Student: The target is the carrier domain of atrochrysone carboxylic acid synthase from Aspergillus terreus: VDSNSTAARALALVAKEAGMEVTDLQDDAIFANLGVDSLMSLVIAEKFREELGVVVAGSLFLEYPTVGDLKSWLLEYY

The starting antibody Fv is: VH: QVQLVQSGAEVKKPGASVKVSCKASGYTFTDHFMHWVRQAPGQGLEWMGYILPKSGLTKYNEKFKGKATMTSDTSASTAYMELSSLRSDDTAVYYCARVERGLSGFGYWGQGTTVTVSS VL: DIVMTQSPSTLSASVGDRVTITCKASQSVYSRLAWYQQKPGKAPKLLISDASSLQSGVPSRFSGSGSGTEFTLTISSLQPDDFATYFCQQQFVPPKTFGQGTKLEIK

Structure prediction before any mutation:
């Protein structure tokens, strides 16, 4: 993924909010197993909208449970 | 050059099953969600669900849970939708569809597969 | 589920008329709204994405507006080729529901 792409910026925000490194976010990683809970999902969704213009529901990690799933969605729409 | 080519029309009796295929070309099949949309005769469009071939992730409209099963074969760049326990009200045209990259909308559609369920 | 309600269900108009079709969402879909044209026996054709973005190859007489819960599709000067059924669809969250459709009949 291009380092300036929307997907790369989105993953950086996830990593920052969850207190981990971008390198921890491999495609097969499951967000629930990385400790992303429902409160964190709401914060991340708001930051996606405010900082990136990426519009998602707060349930985004239930809809896209793995990093690869989220990347695929971001590629399709952004 | 994106193309979605669906399998041919089917006539089935109640209680049977049918598997509709959607062969994709012109893009990296595993990178994109494949959606299924139904249209009963003289009726509007209904979103049925999607599959992401890369991971096998599926999401179904609640109306079609237990009726529809969506799968894919990445080596054949083909998505499938199976309808089980067919009833006459399953008679419809079934479309596969894909979002046009970067846009909120289905820019690519298969030609549709007519499934007719009659005694 | 987000319910998409179109109006009117059927619209009769003459060539050259300005026509407007509305679509109302039961909750905000932001600008994640598509408009489609469908002719008998054919797959739907995407006209407008993201509420207002005209698809390549779609005549400029088509336009879309709105955000949140209320959206409109406008044809500024109706042409004979515009006889069709029109659908809106929200793309914000699954299930990605369509409106009921508007059949546009040319007098």
């Amino acid at each position: 993924v291009d380092s300036n792409s929307t997907a790369a910026r989105a993953l950086a925000l996830v990593a920052k909010e969850a207190g981990m490194e971008v390198t921890d976010l491999q495609d097969d990683a499951i967000f629930a197993n990385l400790g992303v809970d429902s409160l964190m999902s709401l914060v991340i969704a708001e930051k996606f909208r405010e900082e990136l213009g990426v519009v998602v529901a707060g349930s985004l990690f239930l809809e896209y449970p793995t990093v690869g799933d989220l990347k695929s969605w971001l590629l399709e729409y952004y | 050059q994106v193309q979605l080519v669906q399998s041919g029309a089917e006539v089935k009796k109640p209680g049977a099953s049918v598997k509709v295929s959607c062969k994709a070309s012109g893009y990296t099949f595993t990178d994109h969600f494949m959606h299924w949309v139904r249209q009963a005769p003289g009726q509007g469009l209904e979103w049925m669900g999607y599959i992401l071939p890369k991971s096998g992730l599926t999401k179904y409209n609640e109306k079609f849970k237990g009726k529809a099963t969506m799968t894919s074969d990445t080596s054949a760049s083909t998505a499938y939708m199976e309808l089980s326990s067919l009833r006459s009200d399953d008679t419809a045209v079934y479309y596969c569809a894909r979002v046009e990259r970067g846009l909120s909308g289905f820019g690519y559609w298969g030609q549709g597969t007519t499934v007719t369920v009659s005694s | 589920d987000i319910v998409m309600t179109q109006s009117p269900s059927t619209l009769s108009a003459s060539v050259g008329d300005r026509v407007t079709i509305t679509c109302k969402a039961s909750q905000s879909v932001y600008s994640r709204l598509a408009w489609y044209q469908q002719k008998p026996g054919k797959a739907p054709k995407l006209l407008i994405s993201d509420a207002s973005s005209l698809q390549s190859g779609v005549p400029s007489r088509f336009s879309g507006s709105g955000s949140g819960t209320e959206f409109t599709l406008t044809i500024s000067s109706l042409q004979p080729d515009d006889f069709a059924t029109y659908f809106c669809q929200q793309q914000f969250v699954p299930p990605k529901t369509f409106g009921q459709g508007t059949k546009l009949e040319i007098k």

Tutor: All structures and binding outcomes here are computational estimates, and none has been measured.

Student: Numbering each chain sequentially, with H: for heavy, L: for light and no prefix for the target, is arginine in place of H:Glu100 an improvement or a regression?

Tutor: A predicted improvement, so it becomes the baseline. The CDR-H3 glutamate only grazes Glu76, and arginine makes no lasting contact, but H:His32 gains a hydrogen bond to Glu76. Removing a negative charge near that acid probably relieves repulsion.

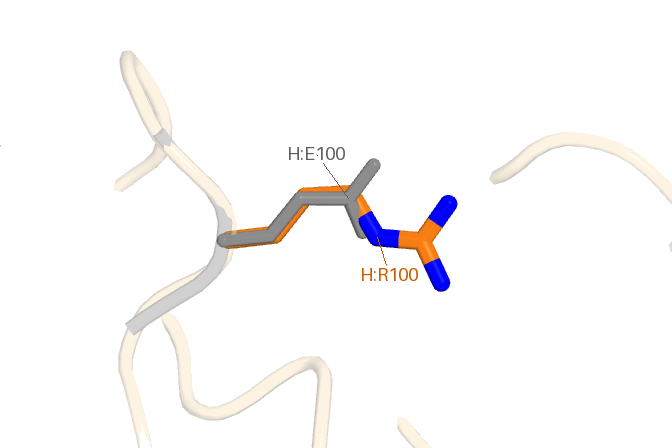
Arginine (orange) in place of H:Glu100 (gray), with no target residue (blue in other close-ups) near enough to draw. Only one of the repeated predictions is pictured each time, with dashes for its possible hydrogen bonds; the discussion ignores those that don't recur across predictions.

Student: How does valine in place of L:Gln91 compare with the baseline?

Tutor: It falls short in predicted affinity. Valine cannot replace this CDR-L3 glutamine's hydrogen bond to Tyr77. That tyrosine also loses its contacts with L:Arg32 and L:Lys96, and the H:His32 bond to Glu76 goes. A polar side chain seems better suited here.

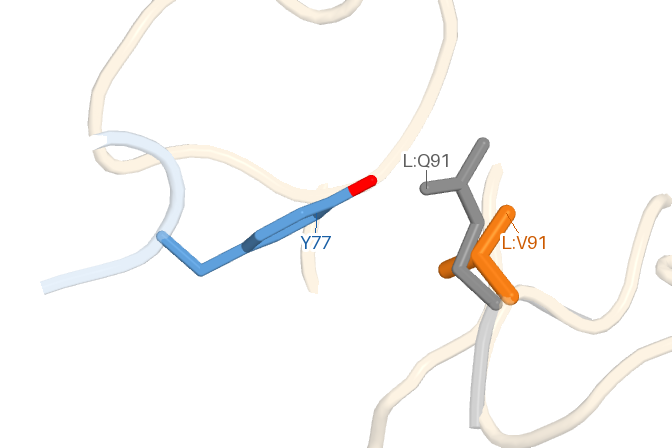
Valine in place of L:Gln91, beside target Tyr77.

Student: Is the target bound less tightly with serine in place of H:Leu103 and histidine in place of H:Ser104?

Tutor: No, more tightly in the model, and both CDR-H3 changes carry forward. H:103 still only brushes Tyr77, but histidine packs against that ring, which the old serine hardly reaches. H:His32 also settles against Glu76. The added packing may outweigh losing the L:Tyr30 contact with Arg49 and the L:Arg32 and L:Gln91 contacts with Tyr77, though neither change can take sole credit.

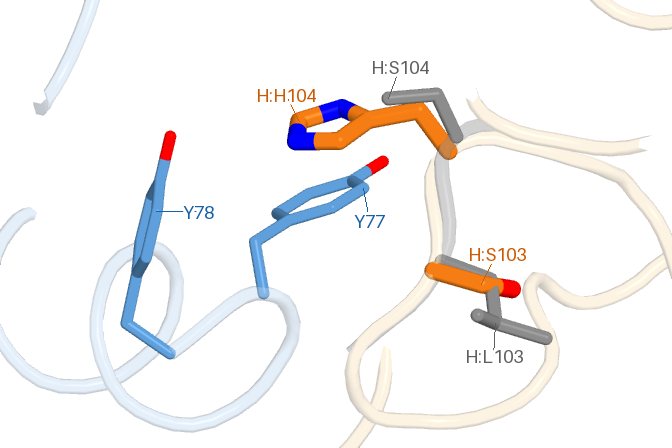
Serine in place of H:Leu103 and histidine in place of H:Ser104, with target Tyr77 and Tyr78.

Student: Is tryptophan in place of both H:Leu52 and L:Phe92 a gain, a loss or neutral?

Tutor: A large predicted loss. In the baseline, the CDR-H2 leucine rests on Ser72, and the CDR-L3 phenylalanine covers hydrophobic Val55, Val56 and Ala57. The variant cannot be placed reliably on the target, so its contacts are unknown. One or both tryptophans may be too bulky.

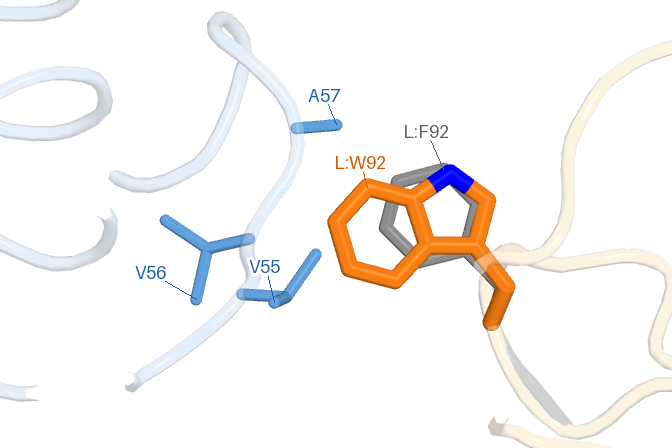
Tryptophan in place of L:Phe92, overlaid on the earlier design's pose beside target Val55, Val56 and Ala57.

Student: Should methionine in place of H:His104, with leucine in place of L:Val93, increase affinity?

Tutor: No, a decrease is expected. Methionine reaches Tyr78 as well as Tyr77, and the CDR-L3 leucine skims Ser59 and Glu63 as well as Ala57, but L:Lys96 loses its hydrogen bond to Tyr77. Touching more residues need not mean fitting better.

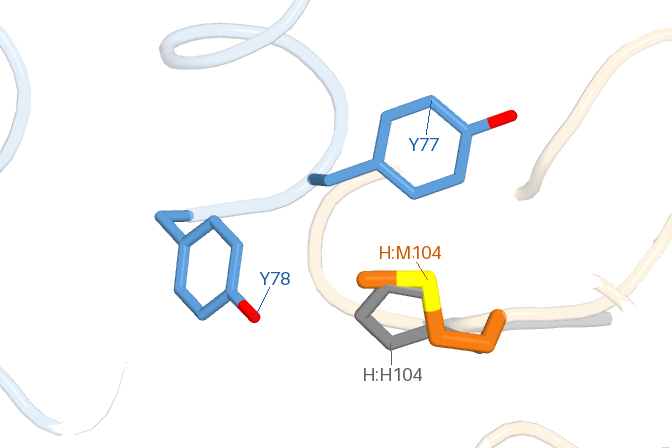
Methionine in place of H:His104, with target Tyr77 and Tyr78.

Student: Is tyrosine in place of H:Val99 an improvement or a regression?

Tutor: A large predicted regression. Tyrosine keeps this CDR-H3 valine's packing against Glu76 and Tyr77 and adds a hydrogen bond to Tyr77, so the contacts don't explain it. Perhaps the site has little room for a ring.

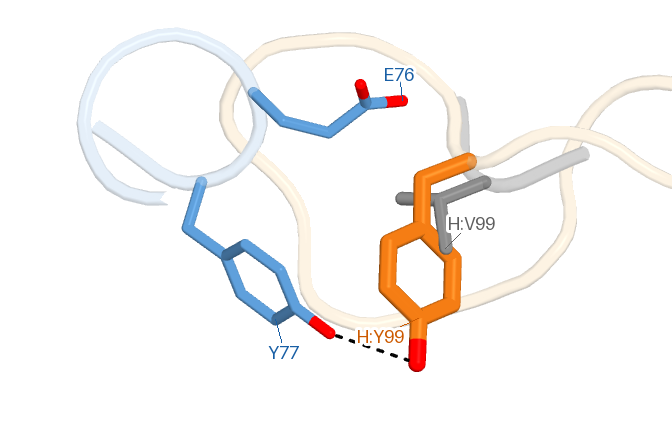
Tyrosine in place of H:Val99, with target Glu76 and Tyr77.

Student: How does leucine in place of H:His104 compare with the baseline?

Tutor: It is predicted to fall far short. Leucine still lies against Tyr77, and L:Tyr30 regains Arg49, but the hydrogen bonds from H:His32 to Glu76 and L:Lys96 to Tyr77 disappear. This lone change suggests that histidine's flat, polar ring offers more than hydrophobic contact.

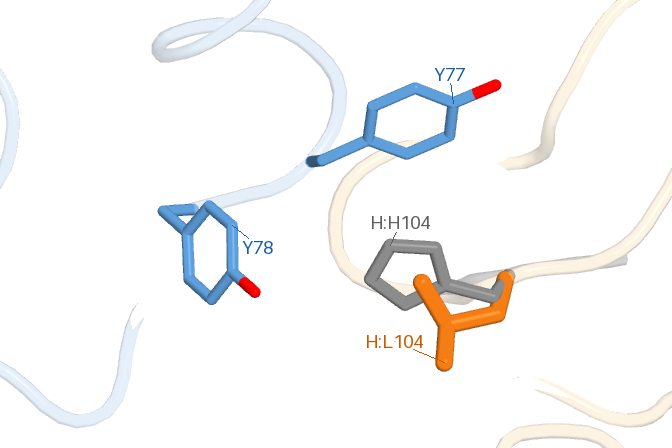
Leucine in place of H:His104, with target Tyr77 and Tyr78.

Student: Is binding less tight with glutamine in place of H:Gly102 and aspartate in place of H:His104?

Tutor: Yes, less tight as modelled. Glutamine keeps glycine's backbone hydrogen bond to Glu76, packs against Tyr77 and Tyr78, and bonds to Tyr78's backbone, while L:Tyr30 and L:Gln91 recover their lost contacts. However, aspartate hardly reaches Tyr77, and H:Arg101 loses its bond to Leu75's backbone. Trading a ring for an acid near Glu76 may be the cost, though the two effects can't be separated.

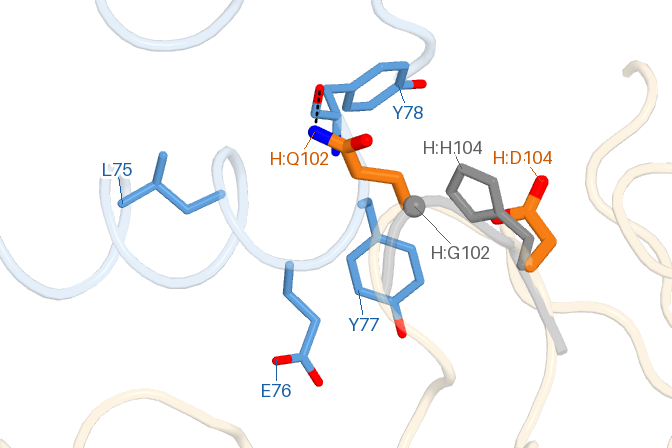
Glutamine in place of H:Gly102 and aspartate in place of H:His104, with target Leu75 through Tyr78.

Student: Gain, loss or neutral: lysine in place of L:Arg32 and serine in place of L:Pro94?

Tutor: A predicted gain, and both join the baseline. In CDR-L3, serine hydrogen-bonds to Glu63, which proline only grazes. In CDR-L1, lysine gives up arginine's bond to Tyr78, but H:His104 now packs against that residue. L:Gln91 takes over from L:Lys96 in bonding to Tyr77. Giving Glu63 a hydroxyl partner plausibly helps, although lysine may contribute too.

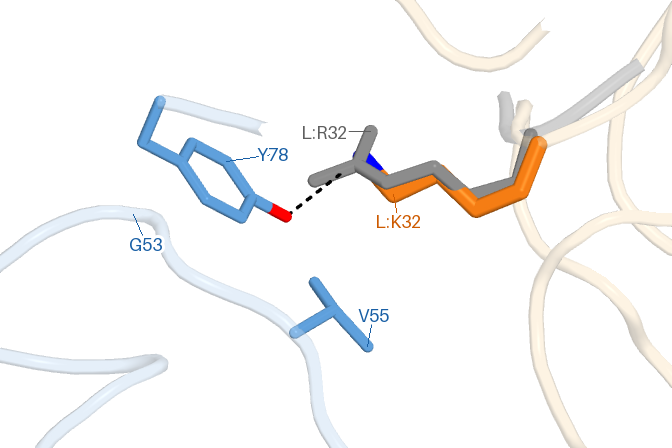
Lysine in place of L:Arg32, with target Gly53, Val55 and Tyr78.

Student: Should asparagine in place of H:Arg98 and arginine in place of H:Ser103 raise affinity?

Tutor: No, it is expected to drop. Asparagine loses the faint contact between H:Arg98 and Glu76, while H:103 stays at the fringe of Glu76 and Tyr77. These small differences in CDR-H3 leave the result largely unexplained.

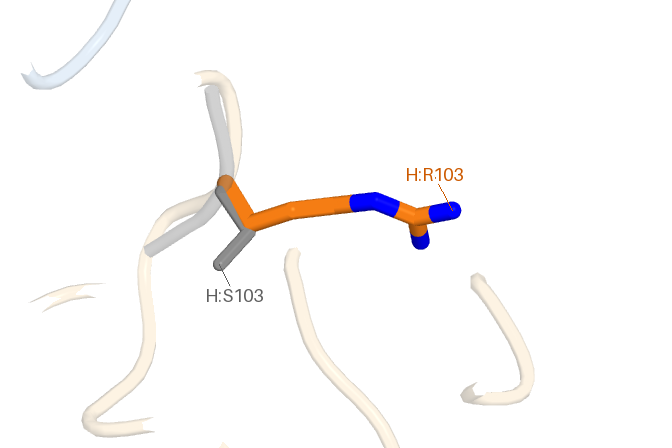
Arginine in place of H:Ser103, with no target residue near enough to draw.

Student: Is phenylalanine in place of H:Leu52, with lysine in place of L:Ser94, an improvement or a regression?

Tutor: A large computed regression. Phenylalanine still meets Ser72, but lysine lies against Glu63 without serine's hydrogen bond, despite the opposite charges. H:Lys59 gains a bond to Leu62's backbone, yet H:Arg101 loses its bond to Leu75, and packing is lost between H:Phe33 and Glu76 and between H:Leu57 and Tyr64. Either larger side chain might shift the fit.

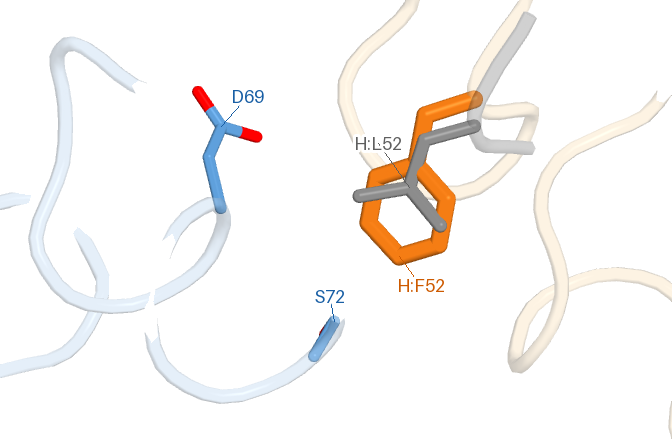
Phenylalanine in place of H:Leu52, with target Asp69 and Ser72.

Student: How does a variant with tryptophan in place of H:His35 and leucine in place of H:Lys54 compare?

Tutor: Its predicted binding falls short of the baseline. Before and after, H:35 in CDR-H1 only brushes Tyr77, and H:54 in CDR-H2 only brushes Ser72. H:Phe33 loses its backbone hydrogen bond to Glu76, so the harm may be indirect.

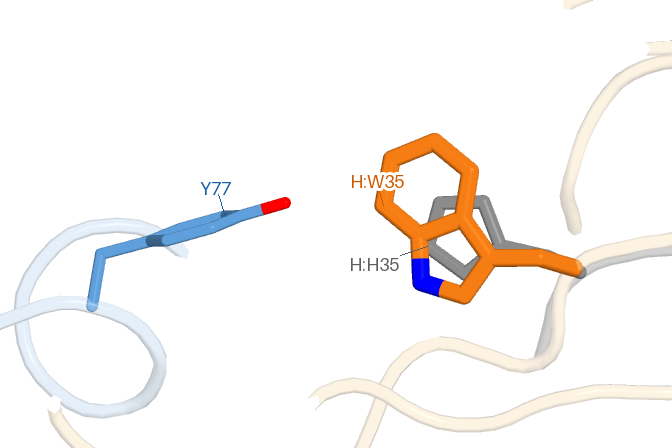
Tryptophan in place of H:His35, with target Tyr77.

Student: Is the target held less tightly with arginine in place of H:Lys54 and valine in place of L:Ser94?

Tutor: Yes, far less tightly in the prediction. Arginine reaches Gly68 and hydrogen-bonds to Ser72, and H:Leu52 picks up Asp69. But valine has no hydroxyl for Glu63 and loses that contact, and the H:Phe33 backbone bond to Glu76 goes. The bonds to these glutamates may matter more than the new contacts.

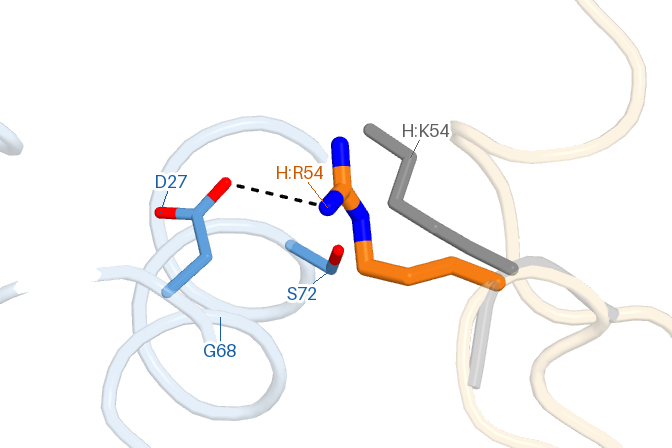
Arginine in place of H:Lys54, with target Asp27, Gly68 and Ser72.

Student: Gain, loss or neutral: valine in place of H:Leu57 and tyrosine in place of H:Arg98?

Tutor: A large modelled loss. The shorter valine in CDR-H2 keeps Pro65 and Asp69 but misses Tyr64. Tyrosine makes no stable contact, and H:His32 loses its bond to Glu76, though L:Lys32 gains packing against Val55. Both variants lacking H:Arg98 fare worse, hinting that its charge helps near Glu76, but neither isolates it.

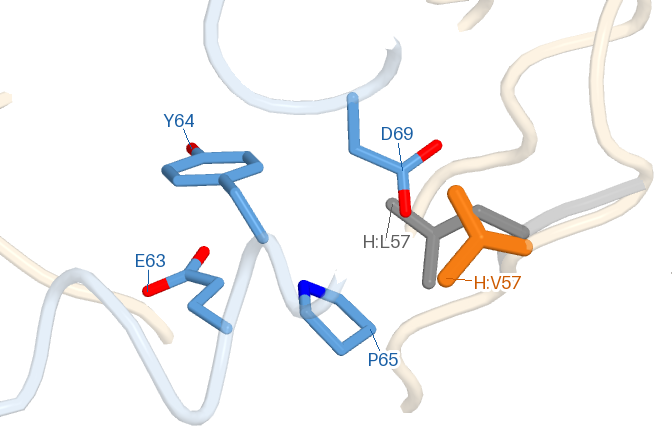
Valine in place of H:Leu57, with target Glu63, Tyr64, Pro65 and Asp69.

Student: Should alanine in place of H:Leu52 and tyrosine in place of L:Phe92 increase affinity?

Tutor: No, a decrease is expected. Alanine loses leucine's contact with Ser72, and tyrosine keeps Val56 and Ala57 but lets go of Val55. Alanine may be too short, or the added hydroxyl may suit that hydrophobic patch poorly.

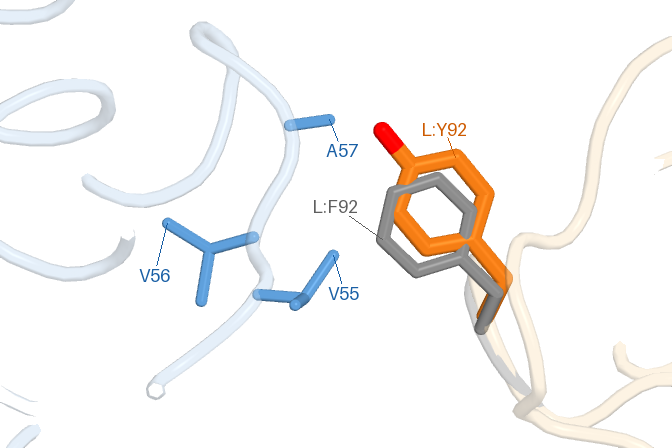
Tyrosine in place of L:Phe92, with target Val55, Val56 and Ala57.

Student: Which design comes out best overall?

Tutor: The one carrying H:Arg100, H:Ser103, H:His104, L:Lys32 and L:Ser94. It has a confidently modelled interface and is predicted to bind far better than the start: VH: QVQLVQSGAEVKKPGASVKVSCKASGYTFTDHFMHWVRQAPGQGLEWMGYILPKSGLTKYNEKFKGKATMTSDTSASTAYMELSSLRSDDTAVYYCARVRRGSHGFGYWGQGTTVTVSS VL: DIVMTQSPSTLSASVGDRVTITCKASQSVYSKLAWYQQKPGKAPKLLISDASSLQSGVPSRFSGSGSGTEFTLTISSLQPDDFATYFCQQQFVSPKTFGQGTKLEIK

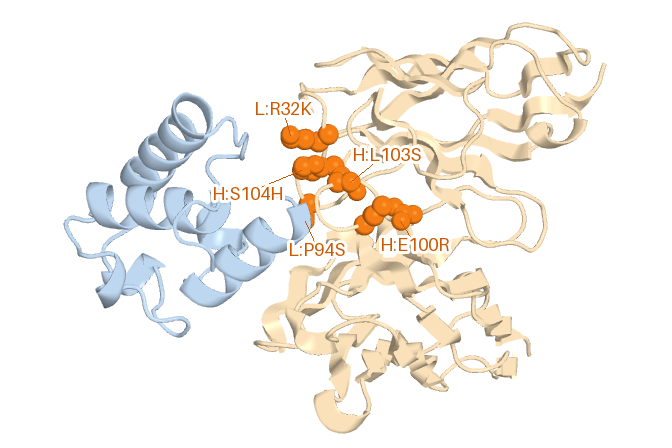
The final complex, with the target pale blue, the binder pale orange and side chains that differ from the start as orange spheres.

Student: What does this target want from a binder?

Tutor: The predictions favor hydrogen-bond donors facing its acids: H:His32 and the H:Phe33 backbone at Glu76, H:Ser55 at Asp69, and H:Tyr50 and L:Ser94 at Glu63. Along Leu75 to Tyr78, they favor compact H:Val99, a histidine ring at H:104 and polar L:Gln91, with H:Arg101 and H:Gly102 bonding to the target's backbone. Leucines at H:52 and H:57 and phenylalanine at L:92 supply packing, though their replacements all come in paired changes.

They disfavor glutamate at H:100, tyrosine at H:99 and aliphatic side chains at H:104 or L:91. More tentatively, they favor keeping H:Arg98 and the hydroxyl at L:94, and avoiding aromatic bulk at H:52.